Scientist: The target is the pre-mRNA-splicing factor ISY1 homolog, possibly a single domain of it: MPHSQERRPFLASECNELPKAEKWRRQIISEISKKVAQIQNAGLGEFKIRDLNDEINKLLREKGHWEVRIKELGGPDYRVRI

The starting design is a 63-residue minibinder: MSEDDDELEEIREIVEERLRIFDEQLERFRRAPDGGPRSEARRKVIEAARRRLKQLLEKLEEQ

The two are predicted to dock like this:
Amino acid sequence: MPHSQERRPFLASECNELPKAEKWRRQIISEISKKVAQIQNAGLGEFKIRDLNDEINKLLREKGHWEVRIKELGGPDYRVRI
Amino acid sequence: MSEDDDELEEIREIVEERLRIFDEQLERFRRAPDGGPRSEARRKVIEAARRRLKQLLEKLEEQ
């Protein structure tokens, strides 16, 4: 079988297919959920929480870039909540 | 879209619970006798972590 695992593009501008951009946005939300769950489950020291927080903030910025791209591709505007 | 909203809400709830834990830790420092420079340093690290997590919660509430 050919190698089938697709990696999320580093730049949202490289994605030209709305269903894929939506998939990448959902993947980012799932990654945020996993990191936030580590805050709950690890019995963490303060430095580990800082590191997780920094990682989550990076993911939130990337989620924003994908939301802009989704709008560009004709999808929903997630920045406006109904 | 409600599935994404539900997951984001669960994420916010976890962050809020961790903030409550930090508040309890900081309250113990307020009630405890002075524990010296190591205790003060730990309190300051906890306060900084709490501040960053509160900023994260504010960002999550904008989602």

How does it sit on the target?

Colleague: All the structures and binding effects we discuss are computed rather than measured. Two binder helices lie against a mostly helical surface. Along the first, E7, L8, I11, I14 and R18 follow the target from I29 to Q40. Along the second, V45, R52, L53, L56 and L60 meet target I39 and the stretch from E46 to L60. Binder D4 and D5 form salt bridges with target R25 and R81.

Scientist: Does I11M reduce the binder's affinity for the target?

Colleague: No, predicted affinity rises sharply. In the first helix, methionine touches target I32, S33 and V36, just as isoleucine does. The contacts alone don't explain the gain, though a flexible, unbranched chain may fit this largely nonpolar patch better. This design becomes the parent sequence, the one we build on and compare against.

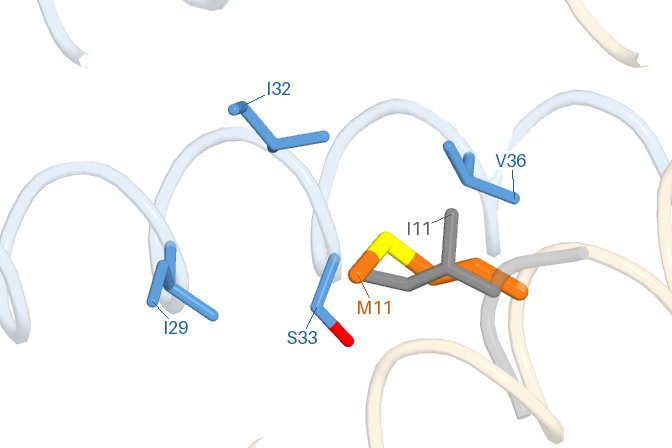
I11M beside target I29, I32, S33 and V36, with the old side chain gray, the new one orange and target residues blue. Throughout, dashed lines are the polar contacts of just the one model drawn; only those that persist from model to model count as bonds in the text.

Scientist: Do R18K, R52K and L53R together impair binding?

Colleague: Yes, predicted binding is severely impaired. In the parent sequence, binder R18 hydrogen-bonds to the backbone of target I39 and N41, binder R52 lies against target R50, and binder L53 against target I39. The variant cannot be placed reliably. Putting a charge against nonpolar I39 is one possible cause.

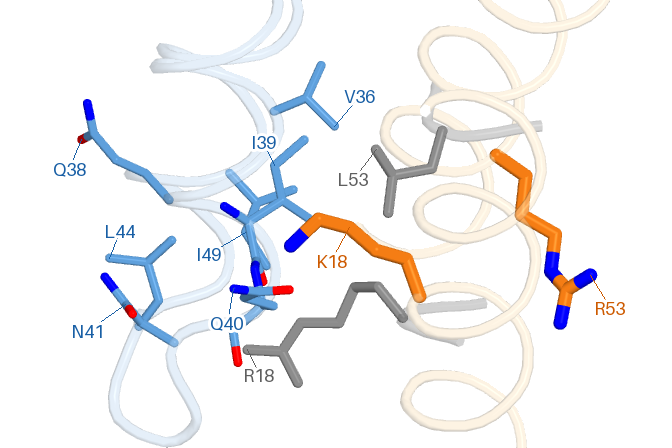
L53R and R18K laid onto the parent pose, near target I39, N41 and I49.

Scientist: Is L56F likely to be harmful?

Colleague: Yes, it is predicted to be very harmful. Binder L56, in the second helix, rests against target N53 and I56, and with phenylalanine no dependable arrangement emerges. Both side chains are hydrophobic, so the ring's size or shape is probably the trouble.

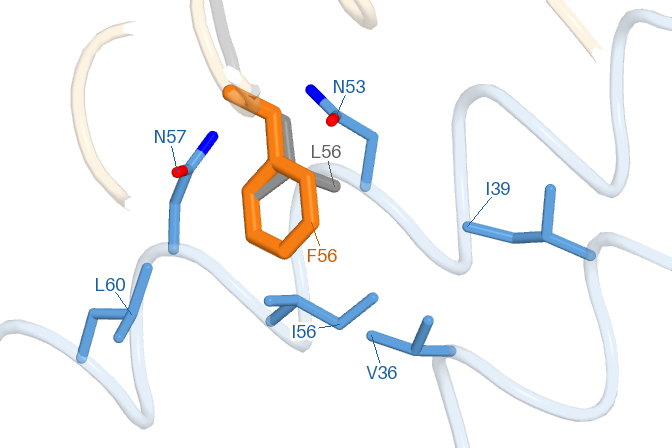
L56F laid onto the parent pose, near target N53, I56 and L60.

Scientist: What happens to binding with R42A, A49H and Q63L?

Colleague: Modelled binding decreases. Binder A42 gives up arginine's salt bridge to target E46. At the binder's tail, L63 touches target L60 and K63 but lacks the hydrogen bonds that Q63 makes to target K63 and R81. Binder H49 reaches target I49 as well as E46, which apparently doesn't make up for the lost polar contacts.

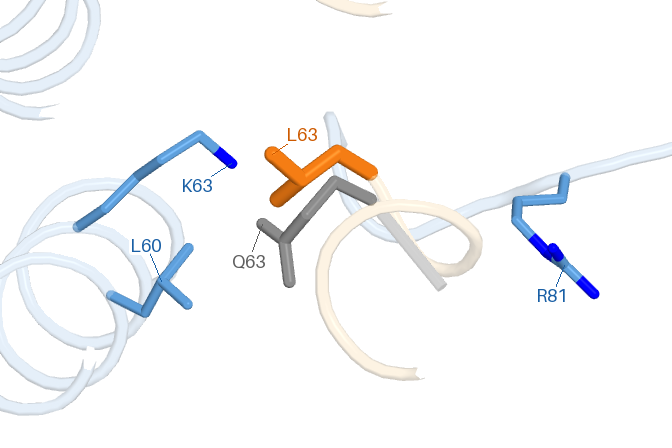
Q63L beside target L60, K63 and R81.

Scientist: Do M11R and K59Y reduce affinity?

Colleague: Yes, predicted affinity falls steeply, and the binder's placement becomes uncertain. In the parent sequence, M11 covers target I32, S33 and V36, while binder K59 leans on target L60. A charged arginine probably suits the patch under M11 poorly, although the tyrosine could contribute.

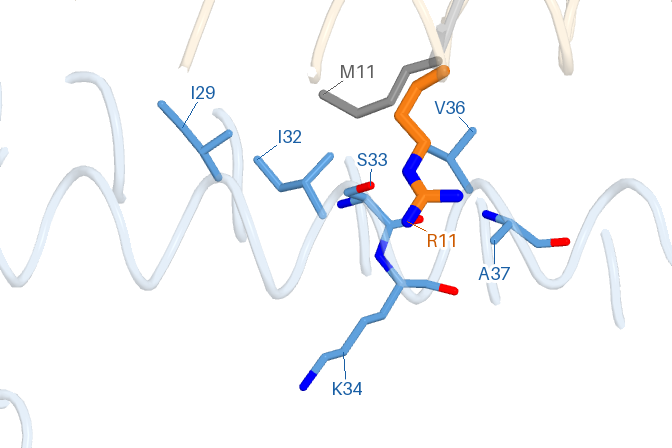
M11R laid onto the parent pose, near target I32, S33 and V36.

Scientist: Does combining I14R, R52Q, L53I and L56G impair binding?

Colleague: Yes, the predicted loss is large, with no trustworthy pose to inspect. Binder I14 normally meets target V36 and Q40, and the other three residues meet target R50, I39, N53 and I56. Arginine adds charge beside a valine, while glycine removes a hydrophobic side chain and can weaken a helix. Either might matter.

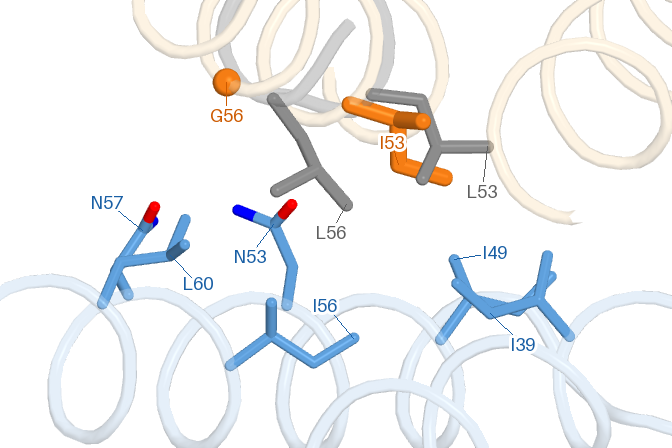
L53I and L56G laid onto the parent pose, near target I39, N53 and I56.

Scientist: Are L8F and A48R likely to be harmful?

Colleague: No, they are predicted to be beneficial. Neither position holds a consistent target contact in the parent sequence. Now F8, in the first helix, reaches target I29 and K63, and R48, in the second, lies against target E46. The ring may fill a gap and the arginine may complement the glutamate's charge. Both substitutions are carried forward.

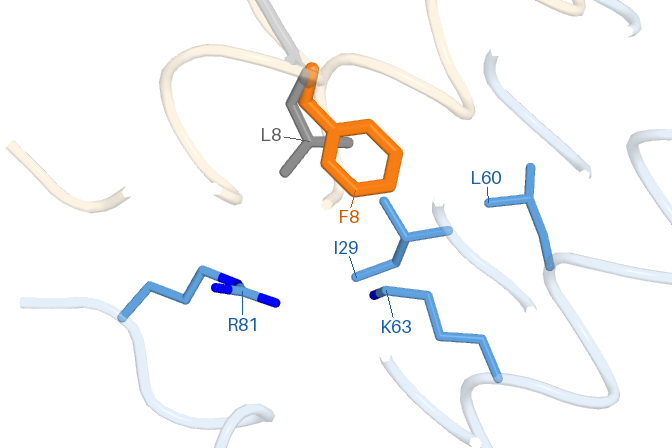
L8F beside target I29, L60, K63 and R81.

Scientist: Suppose A32S, G36S, V45S and K54M come next. What happens to binding?

Colleague: Computed binding increases. Binder V45 simply rests against target E46, whereas serine hydrogen-bonds to it, plausibly a better match for a carboxylate. Binder loop positions 32 and 36 and helical position 54 have no lasting target contact before or after, but could act through the fold. All four join the parent sequence.

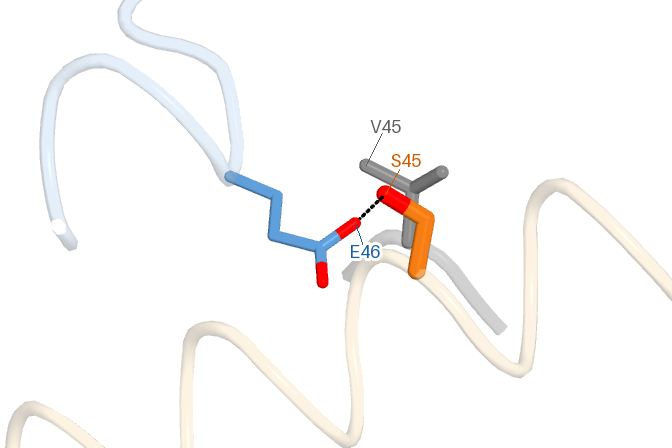
V45S beside target E46.

Scientist: Do I14E, R18M, S45V and K59E reduce affinity?

Colleague: Yes, expected affinity drops greatly, and no reliable pose remains. Valine cannot keep serine's side-chain hydrogen bond to target E46, and I14E puts a charge where the binder meets target V36. The parent sequence also has R18 against target I39 and K59 grazing target N57 and L60, so the cause could be shared.

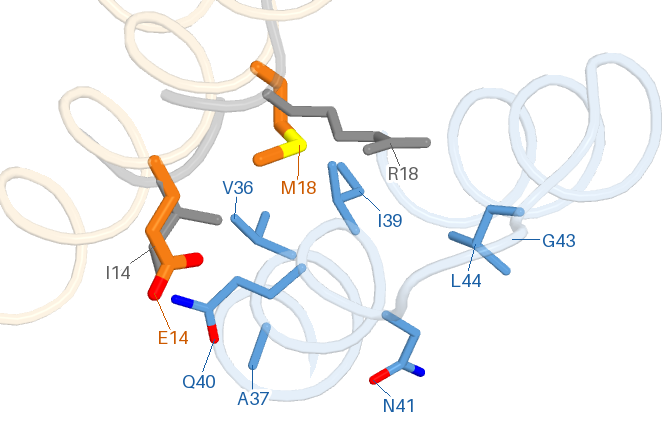
R18M and I14E laid onto the parent pose, near target V36, I39 and Q40.

Scientist: Does E7T impair binding?

Colleague: No, predicted binding is left about intact. In the first helix, threonine keeps glutamate's contact with target I29 but loses the packing and hydrogen bond with target S33. Meanwhile binder K59 settles against target L60. That hydrogen bond seems dispensable, but without a gain the parent sequence keeps E7.

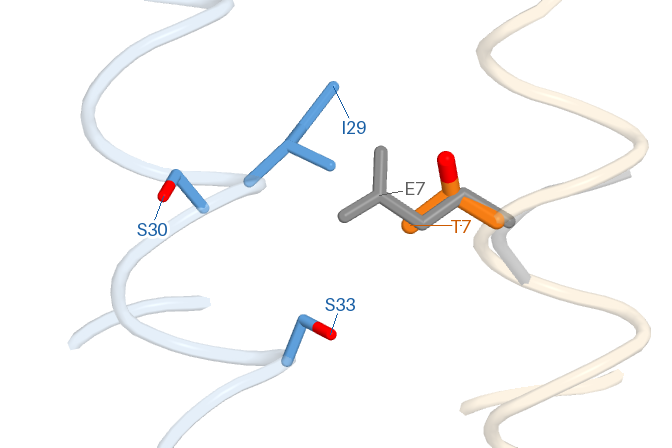
E7T beside target I29, S30 and S33.

Scientist: Are V15I, S45N, L53I and E62W likely to be harmful?

Colleague: Yes, the prediction is much worse, and the binder shifts. Both new isoleucines touch target V36. Binder N45 hydrogen-bonds to the backbone of target L44 in place of serine's bond to E46, and binder W62 loses the backbone hydrogen bond to target R81. Binder E7 and M11 also lose their packing against target S33, suggesting that the new contacts come at the expense of the wider fit.

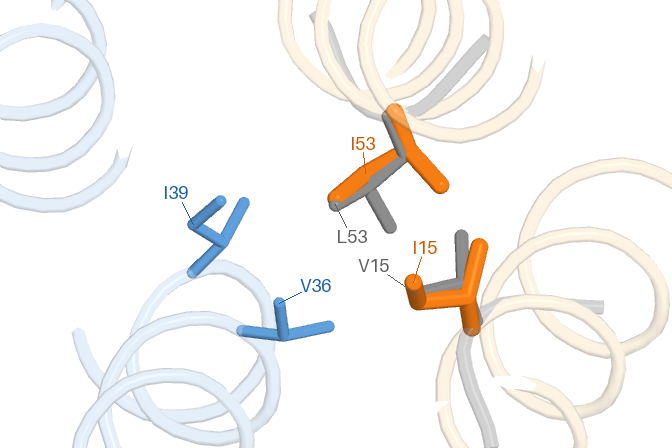
L53I and V15I near target V36 and I39, with the old binder laid onto the new pose.

Scientist: What happens to binding with R18K, A49Y and R52F?

Colleague: Modelled binding decreases sharply. The pose shifts, with binder K18 meeting target V36, A37 and Q40 instead of I39. Binder Y49 finds target I39, L44 and I49 instead of E46, and binder F52 finds target N53 and I56 instead of R50. However, binder M11 loses target S33 and V36, so the bulky rings may be levering the first helix out of place.

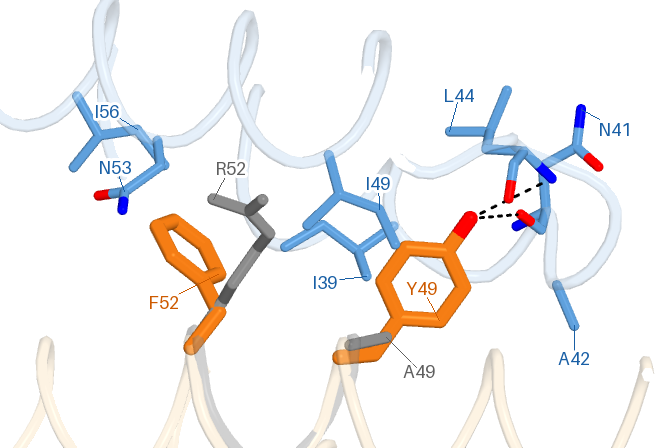
A49Y and R52F near target I39, L44, I49, N53 and I56, with the old binder laid onto the new pose.

Scientist: Do D4E, F8M and L53A reduce affinity?

Colleague: Yes, predicted affinity is far lower. Binder E4 preserves the salt bridge to target R25. But M8 only brushes target I29, where phenylalanine meets both I29 and K63, and A53 scarcely reaches target I49, where leucine covers both I39 and I49. Lost hydrophobic packing is the likely cost.

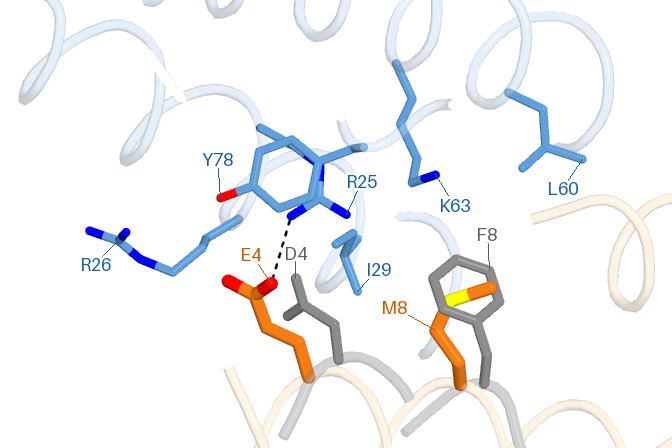
D4E and F8M beside target R25, R26, I29 and K63.

Scientist: Do E13R, A49G and R52T impair binding?

Colleague: No, they improve predicted binding. Binder R52 lies against target R50, also positively charged, whereas threonine nestles against target I49 and N53, perhaps relieving repulsion. Binder G49 only skims target E46 and I49, loosening alanine's contact with E46, and position 13 has no regular partner on the target either way. Binder F8 also gains target L60. The three substitutions enter the parent sequence with their separate effects unknown.

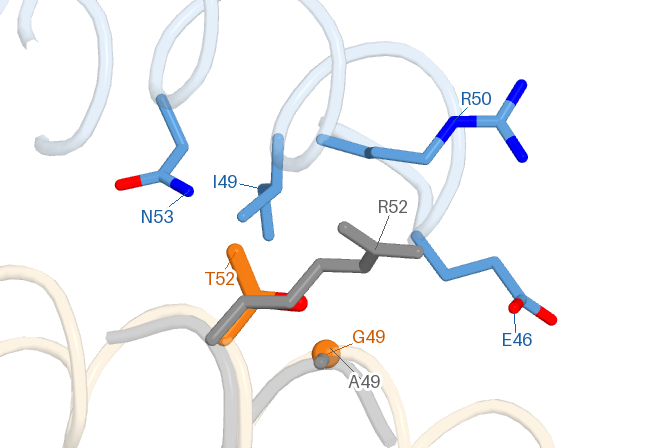
R52T and A49G beside target E46, I49, R50 and N53.

Scientist: Are E61M and E62F likely to be harmful?

Colleague: No, they are expected to be neutral. At the end of the second helix, E61 grazes target R81 and E62 makes a backbone hydrogen bond to it. Neither replacement engages the target consistently, while binder K59 picks up target N57. These positions seem tolerant, and the parent sequence stays unchanged.

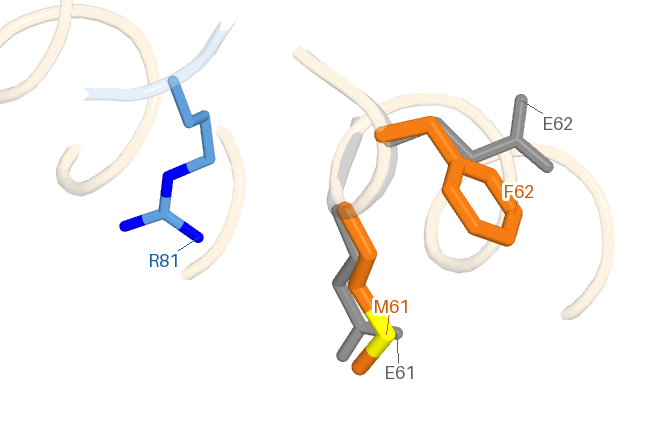
E62F and E61M near target R81.

Scientist: If E7Q, F8M, V15K and E62D go in, what happens to binding?

Colleague: Computed binding falls a long way, leaving no convincing pose. F8M removes the ring lying against target I29, L60 and K63, and V15K brings a charge near target V36 and I39. These seem likelier causes than disturbing binder E7 by target S33 or binder E62 by target R81, since both of those tolerate another substitution.

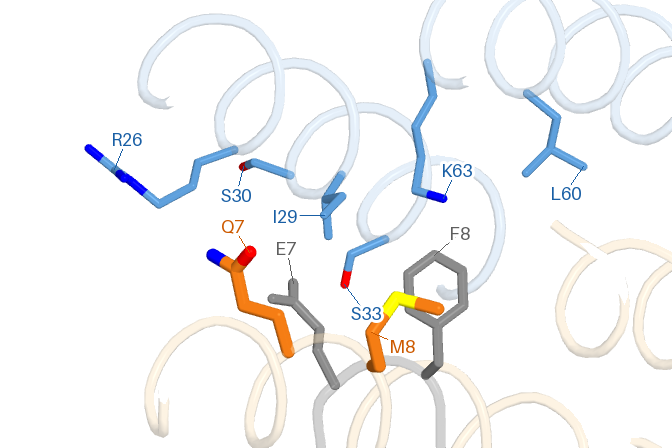
E7Q and F8M laid onto the parent pose, near target I29, S33, L60 and K63.

Scientist: Does R18S reduce affinity?

Colleague: Yes, predicted affinity drops markedly. Binder R18 stretches along target I39 and A42 and hydrogen-bonds to the A42 backbone. Serine still touches target I39 and bonds to Q40 and the V36 backbone, but in a different pose. Arginine's reach may help hold the original orientation.

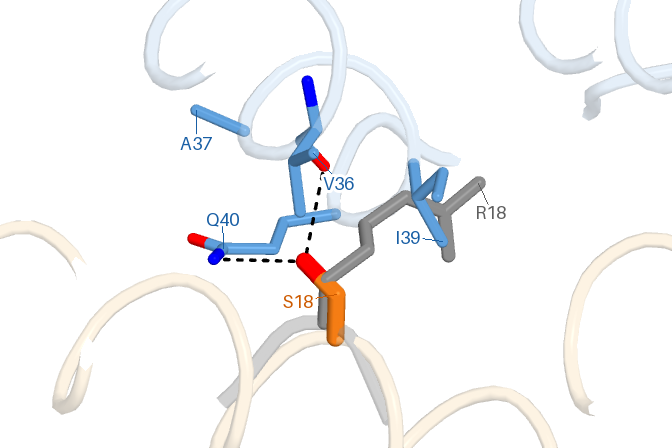
R18S near target V36, A37, I39 and Q40, with the old binder laid onto the new pose.

Scientist: Which design comes out best overall?

Colleague: The one carrying L8F, I11M, E13R, A32S, G36S, V45S, A48R, A49G, R52T and K54M. It is predicted to bind far better than the start, with a confidently modelled interface. Its sequence is: MSEDDDEFEEMRRIVEERLRIFDEQLERFRRSPDGSPRSEARRKSIERGRRTLMQLLEKLEEQ

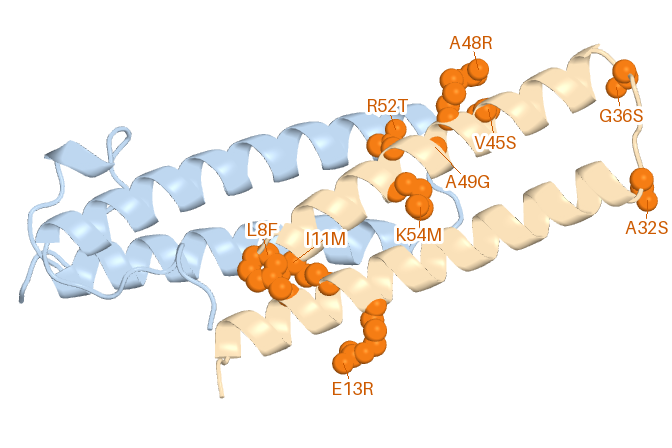
The whole final complex, with the target pale blue, the binder pale orange and side chains that differ from the start as orange spheres.

Scientist: So what does this target want from a binder?

Colleague: The predictions favor well-fitted hydrophobic side chains: binder F8, M11 and I14 along target I29, I32 and V36, and binder L53 and L56 against target I39, I49 and I56. They also favor arginine at binder position 18, reaching the target's loop backbone. Single substitutions support M11, R18 and L56, while the other preferences are inferred from combinations.

Around that core, the predictions favor polar partners for target E46, with a hydrogen bond from binder S45 and a salt bridge from binder R48, plus small, uncharged residues at binder positions 49 and 52. They disfavor designs that put charges against the nonpolar core, shorten R18, trim F8 or L53, or place rings at binder positions 49, 52 or 56.